# Antibody Fv design against a bacterial YwqK family antitoxin

The target, a toxin-antitoxin system YwqK family antitoxin (residues unprefixed): MKKVLILIVALSMISCGNNSKEIDLSLLENRSGTFYEKGMDKPFTGKVTAQYPDGQKMLESYWKDGKQEGKQIQYYKDGKPKIEGIFKDGKANGLIKVYDEFGKIIVQEEWRDGVKVKK

The starting Fv (heavy chain H:, light chain L:, each numbered sequentially): VH: QVQLVQSGAEVKKPGASVKVSCKASGYIYINTIINWMRQAPGQGLEWMGWINIFTQIKTYADKFQGRVTFTLDTSISTAYMELSRLRSDDTAVYYCARSDTFISYFDYWGQGTLVTVSS VL: DVVMTQSPLSLPVTLGQPASISCRSSQSLQDSDGNNYVHWYLQKPGQSPQLLIYLDSRRFSGVPDRFSGSGSGTDFTLKISRVEAEDVGVYYCMQALEYPFTFGQGTKLEIK

Here is the predicted structure of the unmutated complex.
Amino acid sequence: MKKVLILIVALSMISCGNNSKEIDLSLLENRSGTFYEKGMDKPFTGKVTAQYPDGQKMLESYWKDGKQEGKQIQYYKDGKPKIEGIFKDGKANGLIKVYDEFGKIIVQEEWRDGVKVKK
Amino acid sequence: QVQLVQSGAEVKKPGASVKVSCKASGYIYINTIINWMRQAPGQGLEWMGWINIFTQIKTYADKFQGRVTFTLDTSISTAYMELSRLRSDDTAVYYCARSDTFISYFDYWGQGTLVTVSS
Amino acid sequence: DVVMTQSPLSLPVTLGQPASISCRSSQSLQDSDGNNYVHWYLQKPGQSPQLLIYLDSRRFSGVPDRFSGSGSGTDFTLKISRVEAEDVGVYYCMQALEYPFTFGQGTKLEIK
Repeated sequence: MKKVLILIVALSMISCGNNSKEIDLSLLENRSGTFYEKGMDKPFTGKVTAQYPDGQKMLESYWKDGKQEGKQIQYYKDGKPKIEGIFKDGKANGLIKVYDEFGKIIVQEEWRDGVKVKK
Repeated sequence: QVQLVQSGAEVKKPGASVKVSCKASGYIYINTIINWMRQAPGQGLEWMGWINIFTQIKTYADKFQGRVTFTLDTSISTAYMELSRLRSDDTAVYYCARSDTFISYFDYWGQGTLVTVSS
Repeated sequence: DVVMTQSPLSLPVTLGQPASISCRSSQSLQDSDGNNYVHWYLQKPGQSPQLLIYLDSRRFSGVPDRFSGSGSGTDFTLKISRVEAEDVGVYYCMQALEYPFTFGQGTKLEIK
């Protein structure tokens, strides 16, 4: 019985690598613009997720040193993407896609350092 | 489901300050924006600015710069708008409303807070 | 600031008839993504505003299909194909391309 639980933990560690800590959004605290896991003294590095009340994925985001870093995806309740984006140092920095509830892209814009790239 | 509940009506004298609260219930996404609007009696809507309730980044409309302050109490999911040096023409219903950063439509609105400034 | 000018400001309509509300901006609201950053709201009597149309022509969830939006450049139109009693209120266009975000003056729709 107890040996089976250890195996499940090991599989989750293999899938995530060195920056693989994954926490729920409710455990993420903003301390003066830098984010920490509740009860911890180091800025958070890893994956943050959130779920709708029915257990469906709502949000998946990546963090480095207490700032958003890398991919972020928000979802509709049916599991379709709502917003996809790339972040660096807590700011939108790359391609941002916004989808309607039918899966069509309605906004696709390049962002740099938290602002839209103008043409 | 997201709801925005505002504090009750206030009566103030010229020169005073007022602080209106806007409590969010439901899910707070990382990029949830609270916008503040006002509507003088019998008049249209006027945008005052916004705050990101997760990051605390904020923007004020130039007209209100120096008189308005947006703050947060993240422990109770509440945004505040404080307007100082009140004048009689600040008499209005004040609204908070949710948006994202990318499209900026206001999908959920608070019920409004009447602020009356009279001598 | 971008100025949003609505017409008419007062719109009496017979039940079941179409209605059309115009909104003109002082500069183009089209962004590099091709979208027009204009949104339409309805404020029913005694209520907070509610979103009807976003990005010029997209109906918000739960909004009846008798509401439609269209436009280009600086000229935008909200249409109601058959006005119902529940459509009474003040309609606002808002631009969301540049700060400060700005609203039109409002169009009061009422039943004749």

Every structure, gain, loss and tie described here is computed rather than measured.

## H:Y29→E and H:Q56→G

Carrying H:Y29→E and H:Q56→G, the Fv is predicted to bind about as well as its parent, the starting design. In CDR-H1, H:Y29 hydrogen-bonds to Y52 and rests against M58 and Q74; glutamate trades these contacts for a salt bridge to K82, which may offset their loss. Position H:56 only grazes N30 either way. Neither change is kept.

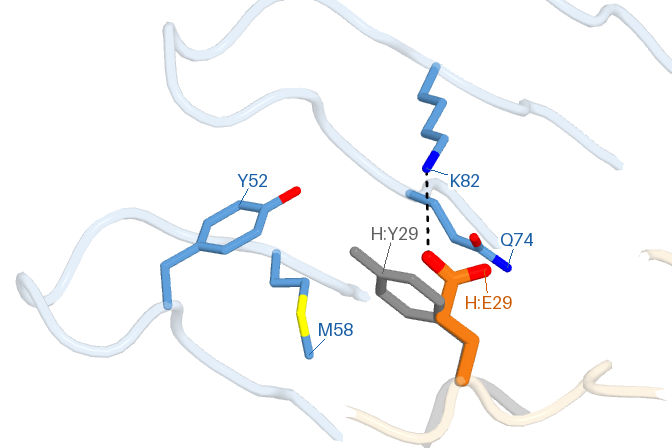
H:Y29→E near Y52, M58, Q74 and K82, with the old side chain gray, the new one orange and target residues blue. Throughout, dashed lines are the polar contacts of just the one model drawn; only those that persist from model to model count as bonds in the text.

## H:I30→V and H:F102→I

The computed affinity of the H:I30→V, H:F102→I mutant sinks below the parent's. Valine keeps W63 and reaches Q68 but loses L25 and L59. In CDR-H3, isoleucine keeps I96 but exchanges I83 and W111 for V98 and V107. Both side chains shrink, and may cover their hydrophobic patches less fully.

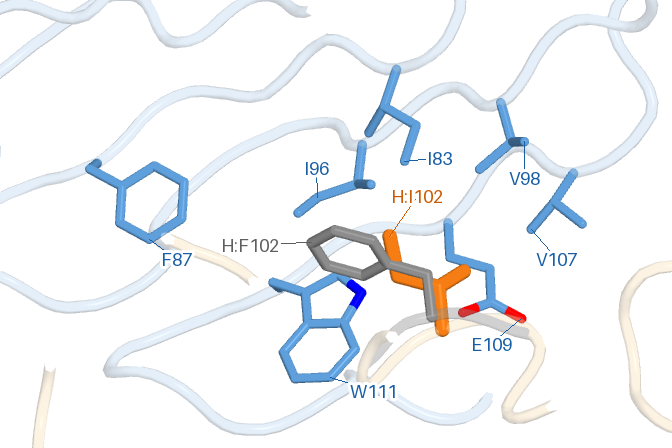
H:F102→I among I83, I96, V98, V107 and W111.

## H:Y29→R and H:F102→M

Applied together, H:Y29→R and H:F102→M yield a far looser predicted binder. They remove the aromatic rings that face Y52 and M58 at one site and I83, I96 and W111 at the other. The mutant cannot be placed reliably on the target, so its contacts offer no explanation.

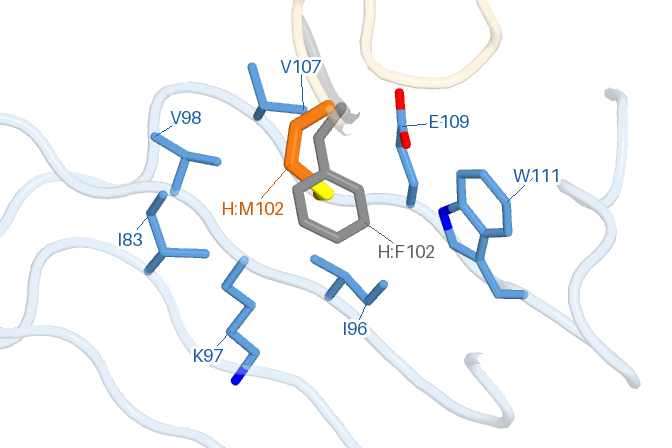
H:F102→M with I83, I96, V98 and W111.

## H:F54→R and L:N35→F

If H:F54→R with L:N35→F is tested, it should come out far behind the parent. In CDR-H2, H:F54 nestles among L25, L28, F35 and W63, while L:N35 in CDR-L1 hydrogen-bonds to the I106 backbone. Phenylalanine's side chain cannot make that bond, and arginine may suit the hydrophobic patch poorly, but no dependable model of the complex supports either guess.

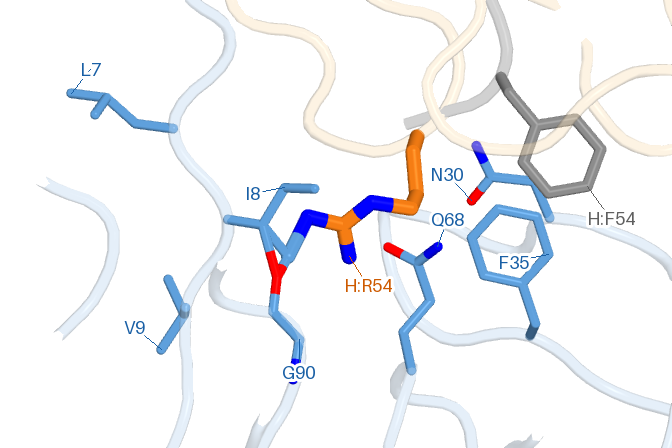
H:F54→R with N30, F35 and Q68.

## H:Y29→L and H:F54→E

For H:Y29→L with H:F54→E, the predicted consequence for complex formation is little difference. Leucine loses the tyrosine's contacts and finds no lasting partner. Glutamate leaves L25, L28 and W63, keeps F35 and hydrogen-bonds to Q68. New hydrogen bonds from H:N31 to Q72 and from the H:I53 backbone to N30 may compensate. The parent stays.

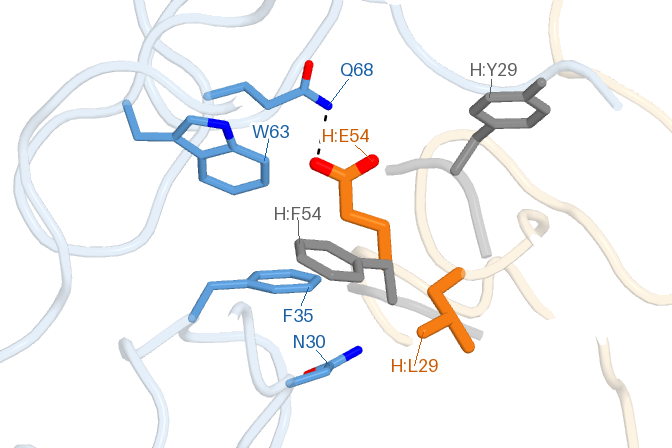
H:F54→E and H:Y29→L with N30, F35, W63 and Q68, the parent overlaid on the new pose.

## H:F54→V and L:L55→Y

In this Fv, H:F54→V with L:L55→Y reduces predicted binding. Valine retains only F35 from the phenylalanine's patch, and the backbone hydrogen bond to N30 disappears. In CDR-L2, tyrosine lies against I106 and V107, which leucine merely brushes, but this apparently does not make up the deficit.

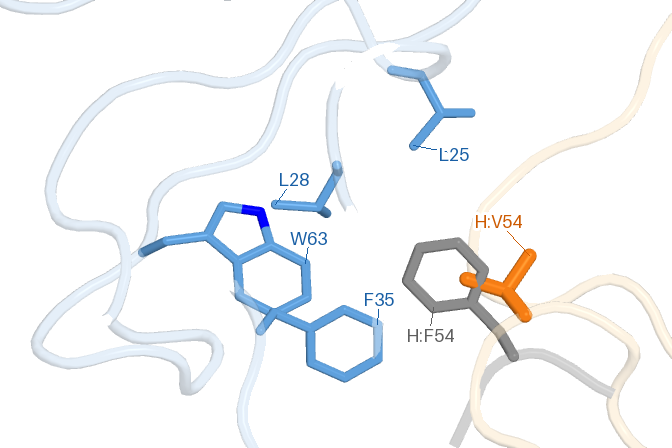
H:F54→V beside L25, L28, F35 and W63.

## H:Y29→L and L:L97→D

Carrying H:Y29→L and L:L97→D, the Fv is expected to be a stronger binder than the parent. Here H:L29 gives up the Y52 hydrogen bond but keeps M58 and Q74 and adds L59. In CDR-L3, where L:L97 has no stable partner, aspartate engages K118 through a salt bridge and a backbone hydrogen bond. This charge pairing is a plausible source of the gain, though it is not tested alone. The mutant becomes the parent.

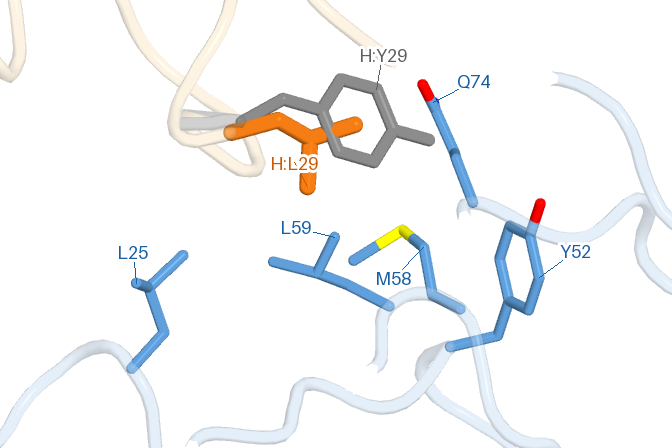
H:Y29→L near Y52, M58, L59 and Q74.

## H:F54→L and L:Y54→F

The H:F54→L, L:Y54→F mutant's predicted affinity falls below that of the new parent. Leucine holds F35 and the backbone bond to N30 but loses L25, L28 and W63, and the Fv shifts on the target. Framework position L:54 hardly reaches I106 with either ring, so the lost heavy-chain packing seems the likelier cause.

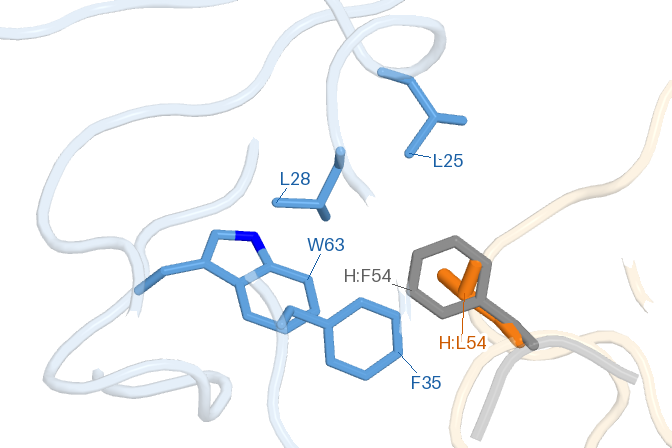
H:F54→L beside L25, L28, F35 and W63.

## H:L29→W and H:F54→V

Applied to the parent, H:L29→W and H:F54→V are expected to yield a looser binder. Despite its size, tryptophan touches only Q74, dropping M58 and L59, and valine again reaches only F35. Framework residue H:T74 gains a hydrogen bond to the N30 backbone, apparently too little to replace the hydrophobic contact lost at both sites.

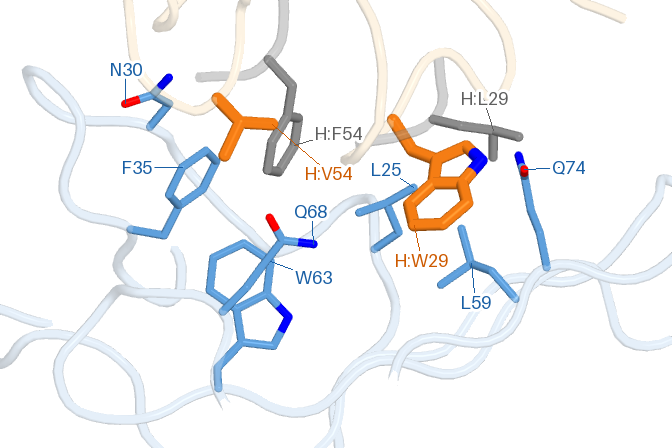
H:F54→V and H:L29→W with N30, F35, L59, W63 and Q74.

## L:D31→H and L:L55→M

If tested, L:D31→H with L:L55→M should trail the parent. Histidine replaces an unfavorable approach between L:D31 and the acidic E109 with a hydrogen bond, but forfeits the salt bridge to K116. The bridge from L:D97 to K118 also goes, and methionine, like leucine, only skims I106 and V107. Relieving the repulsion may cost more than it returns.

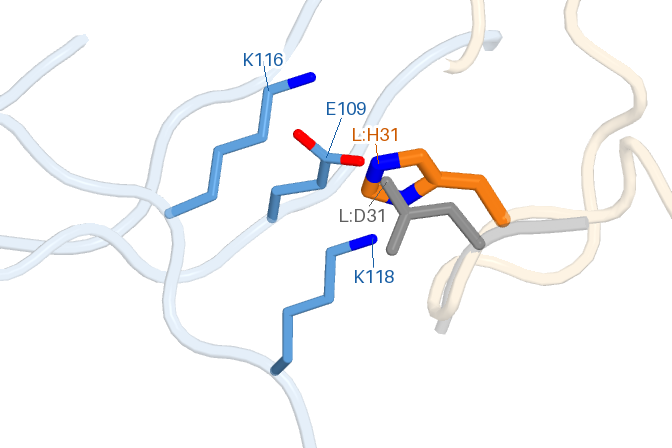
L:D31→H near E109, K116 and K118.

## H:T101→E and L:N35→I

The computed effect of H:T101→E with L:N35→I on complex formation is a gain. The contacts do not explain it: glutamate touches W111 more lightly than threonine does, and isoleucine loses the hydrogen bond to the I106 backbone and only grazes that residue. Both changes pass into the parent.

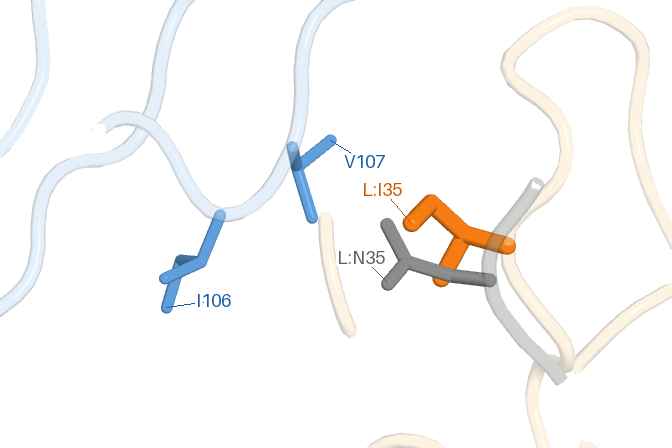
L:N35→I beside I106 and V107.

## H:F54→D and L:D33→G

In this Fv, H:F54→D with L:D33→G boosts predicted binding. Aspartate keeps only F35, but the Fv settles into a different position, where H:N31 hydrogen-bonds to Q68 and Q72 and the H:I53 backbone to N30. Glycine gives up contact with Q108 and E109 while removing a negative charge beside E109. The new polar bonds, the reduced repulsion or both may outweigh the lost packing. This mutant becomes the parent.

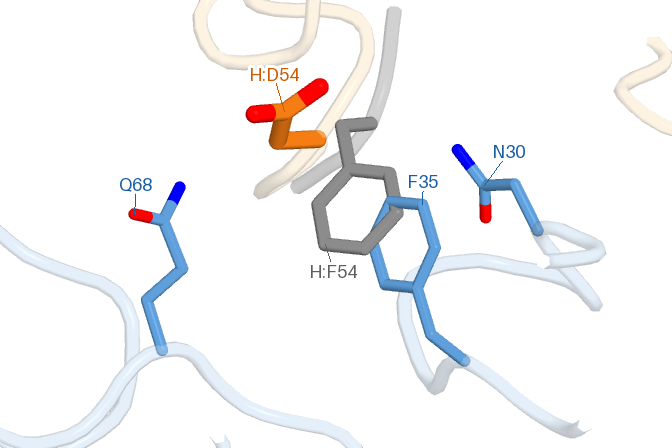
H:F54→D with N30, F35 and Q68, the previous parent overlaid on the new pose.

## H:D54→F and H:S104→G

Carrying H:D54→F and H:S104→G, the Fv is predicted to be a weaker binder than the parent. The restored ring regains L25 and L28, and its backbone bonds to N30. However, the hydrogen bonds from H:N31 to Q68, H:I53 to N30 and H:Q56 to S32 vanish, suggesting that the ring competes with this polar network. Position H:104 has no lasting contact either way, though glycine could loosen CDR-H3.

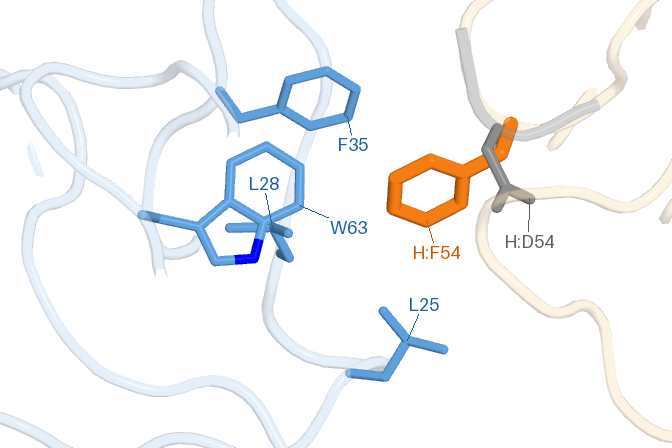
H:D54→F with L25, L28, F35 and W63, the parent overlaid on the new pose.

## H:D100→N and L:D56→A

The modelled affinity of the H:D100→N, L:D56→A mutant drops below the parent's. Neither aspartate contacts the target consistently, nor does alanine, and asparagine only brushes Q74 and I83. Elsewhere, H:N31 loses its bond to Q68 and H:E101 its contact with W111, so the effect may be indirect, perhaps through loop shape or overall charge.

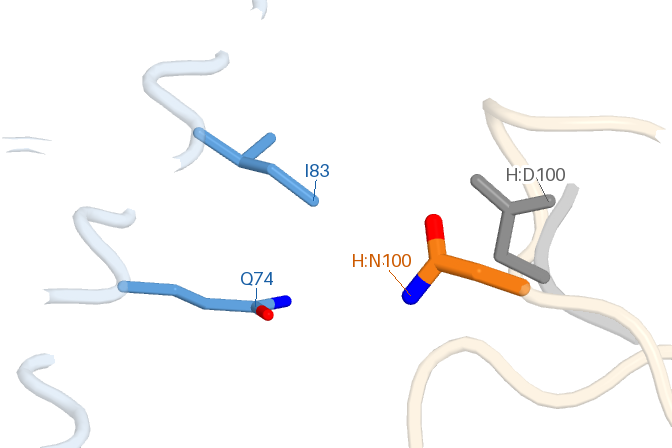
H:D100→N near Q74 and I83.

## H:I103→F and L:Y37→W

Together, H:I103→F and L:Y37→W are predicted to yield a much looser binder. In the parent, H:I103 sits against V98 and L:Y37 hydrogen-bonds to E109. Both replacements are bulkier, and tryptophan lacks the tyrosine hydroxyl. Crowding or a lost bond is plausible, but the modelled arrangement is too uncertain to tell.

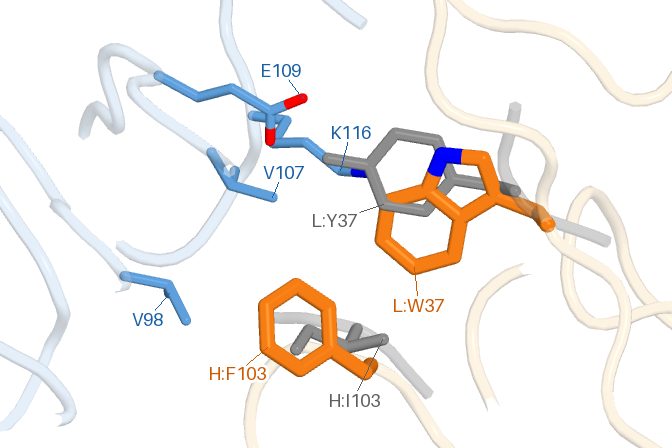
L:Y37→W and H:I103→F with V98, V107, E109 and K116.

## H:D54→F and H:Q56→G

If H:D54→F with H:Q56→G is tested, it should come out roughly level with the parent. Phenylalanine again recovers L25, L28 and its backbone bond to N30, while glycine loses the bond to the S32 backbone. As the Fv shifts, H:N31 and H:I53 lose their hydrogen bonds, but H:L29 meets M58, H:I30 meets Q68 and H:T55 meets F35. Added packing seems to balance the polar losses, and the parent stays.

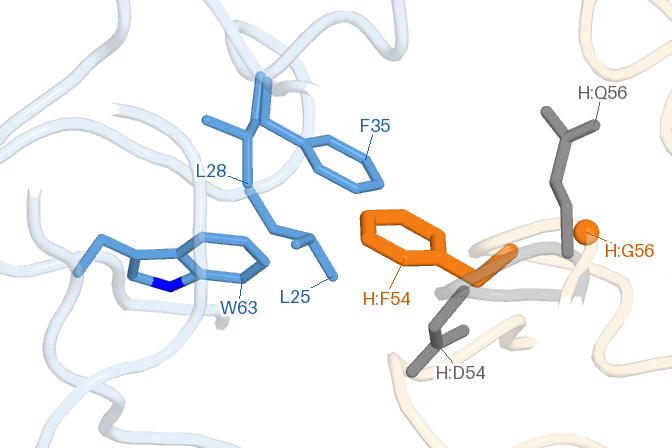
H:D54→F and H:Q56→G with L25, L28, F35 and W63, the parent overlaid on the new pose.

## H:Y27→V and H:I103→A

For H:Y27→V with H:I103→A, the expected consequence for complex formation is a large loss. H:Y27 leans on M58 and H:I103 on V98, and neither shorter replacement stays in touch with the target. Lost hydrophobic contact is the likely reason, though each change's share is unknown.

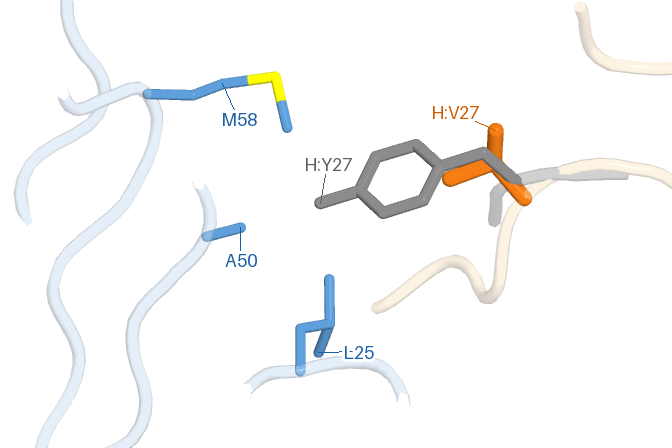
H:Y27→V near L25, A50 and M58.

## The final design

The best design overall is the parent established by H:F54→D and L:D33→G, which also carries H:Y29→L, L:L97→D, H:T101→E and L:N35→I. It is predicted to bind far better than the starting Fv, with a confidently modelled interface.

Its sequence: VH: QVQLVQSGAEVKKPGASVKVSCKASGYILINTIINWMRQAPGQGLEWMGWINIDTQIKTYADKFQGRVTFTLDTSISTAYMELSRLRSDDTAVYYCARSDEFISYFDYWGQGTLVTVSS VL: DVVMTQSPLSLPVTLGQPASISCRSSQSLQDSGGINYVHWYLQKPGQSPQLLIYLDSRRFSGVPDRFSGSGSGTDFTLKISRVEAEDVGVYYCMQADEYPFTFGQGTKLEIK

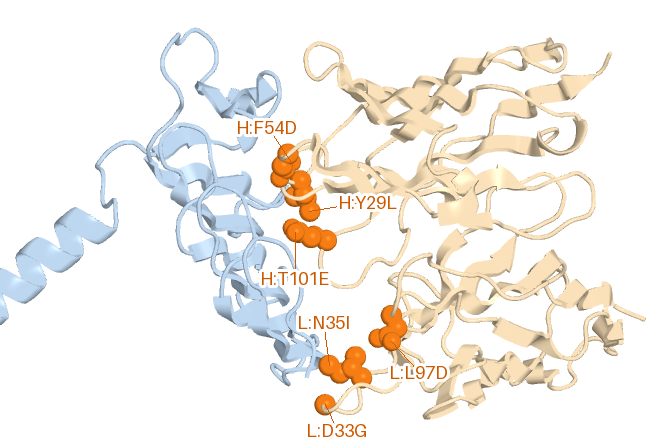
The whole final complex, with the target pale blue, the Fv pale orange and side chains that differ from the start as orange spheres.

## What this target wants from a binder

The predictions favor substantial hydrophobic side chains at two patches: H:Y27 and H:I30 against M58, L59 and W63, and H:F102 and H:I103 against F87, A92, I96, V98 and W111. Around them, the favored interface has hydrogen bonds from H:N31 to Q68 and Q72, from H:I53, H:Q56 and H:T74 to the N30–S32 stretch, and from L:Y37 to E109, plus a salt bridge from L:R58 to D100.

At H:54, the predictions favor either a phenylalanine that fills the patch around F35 or an acidic residue accompanied by the neighboring hydrogen bonds, as with the final aspartate. They also favor leucine at H:29 with aspartate at L:97, glutamate at H:101 with isoleucine at L:35, and glycine at L:33 with H:D54. Because changes come in pairs, individual preferences remain inferences, and the early contacts of H:L29 and L:D97 are not evident in the final interface.

The modelled losses argue against valine, leucine or arginine at H:54, shrinking the hydrophobic anchors, enlarging H:I103 and L:Y37 together, and removing aspartates indiscriminately, even those that sit near a like charge or appear to touch nothing.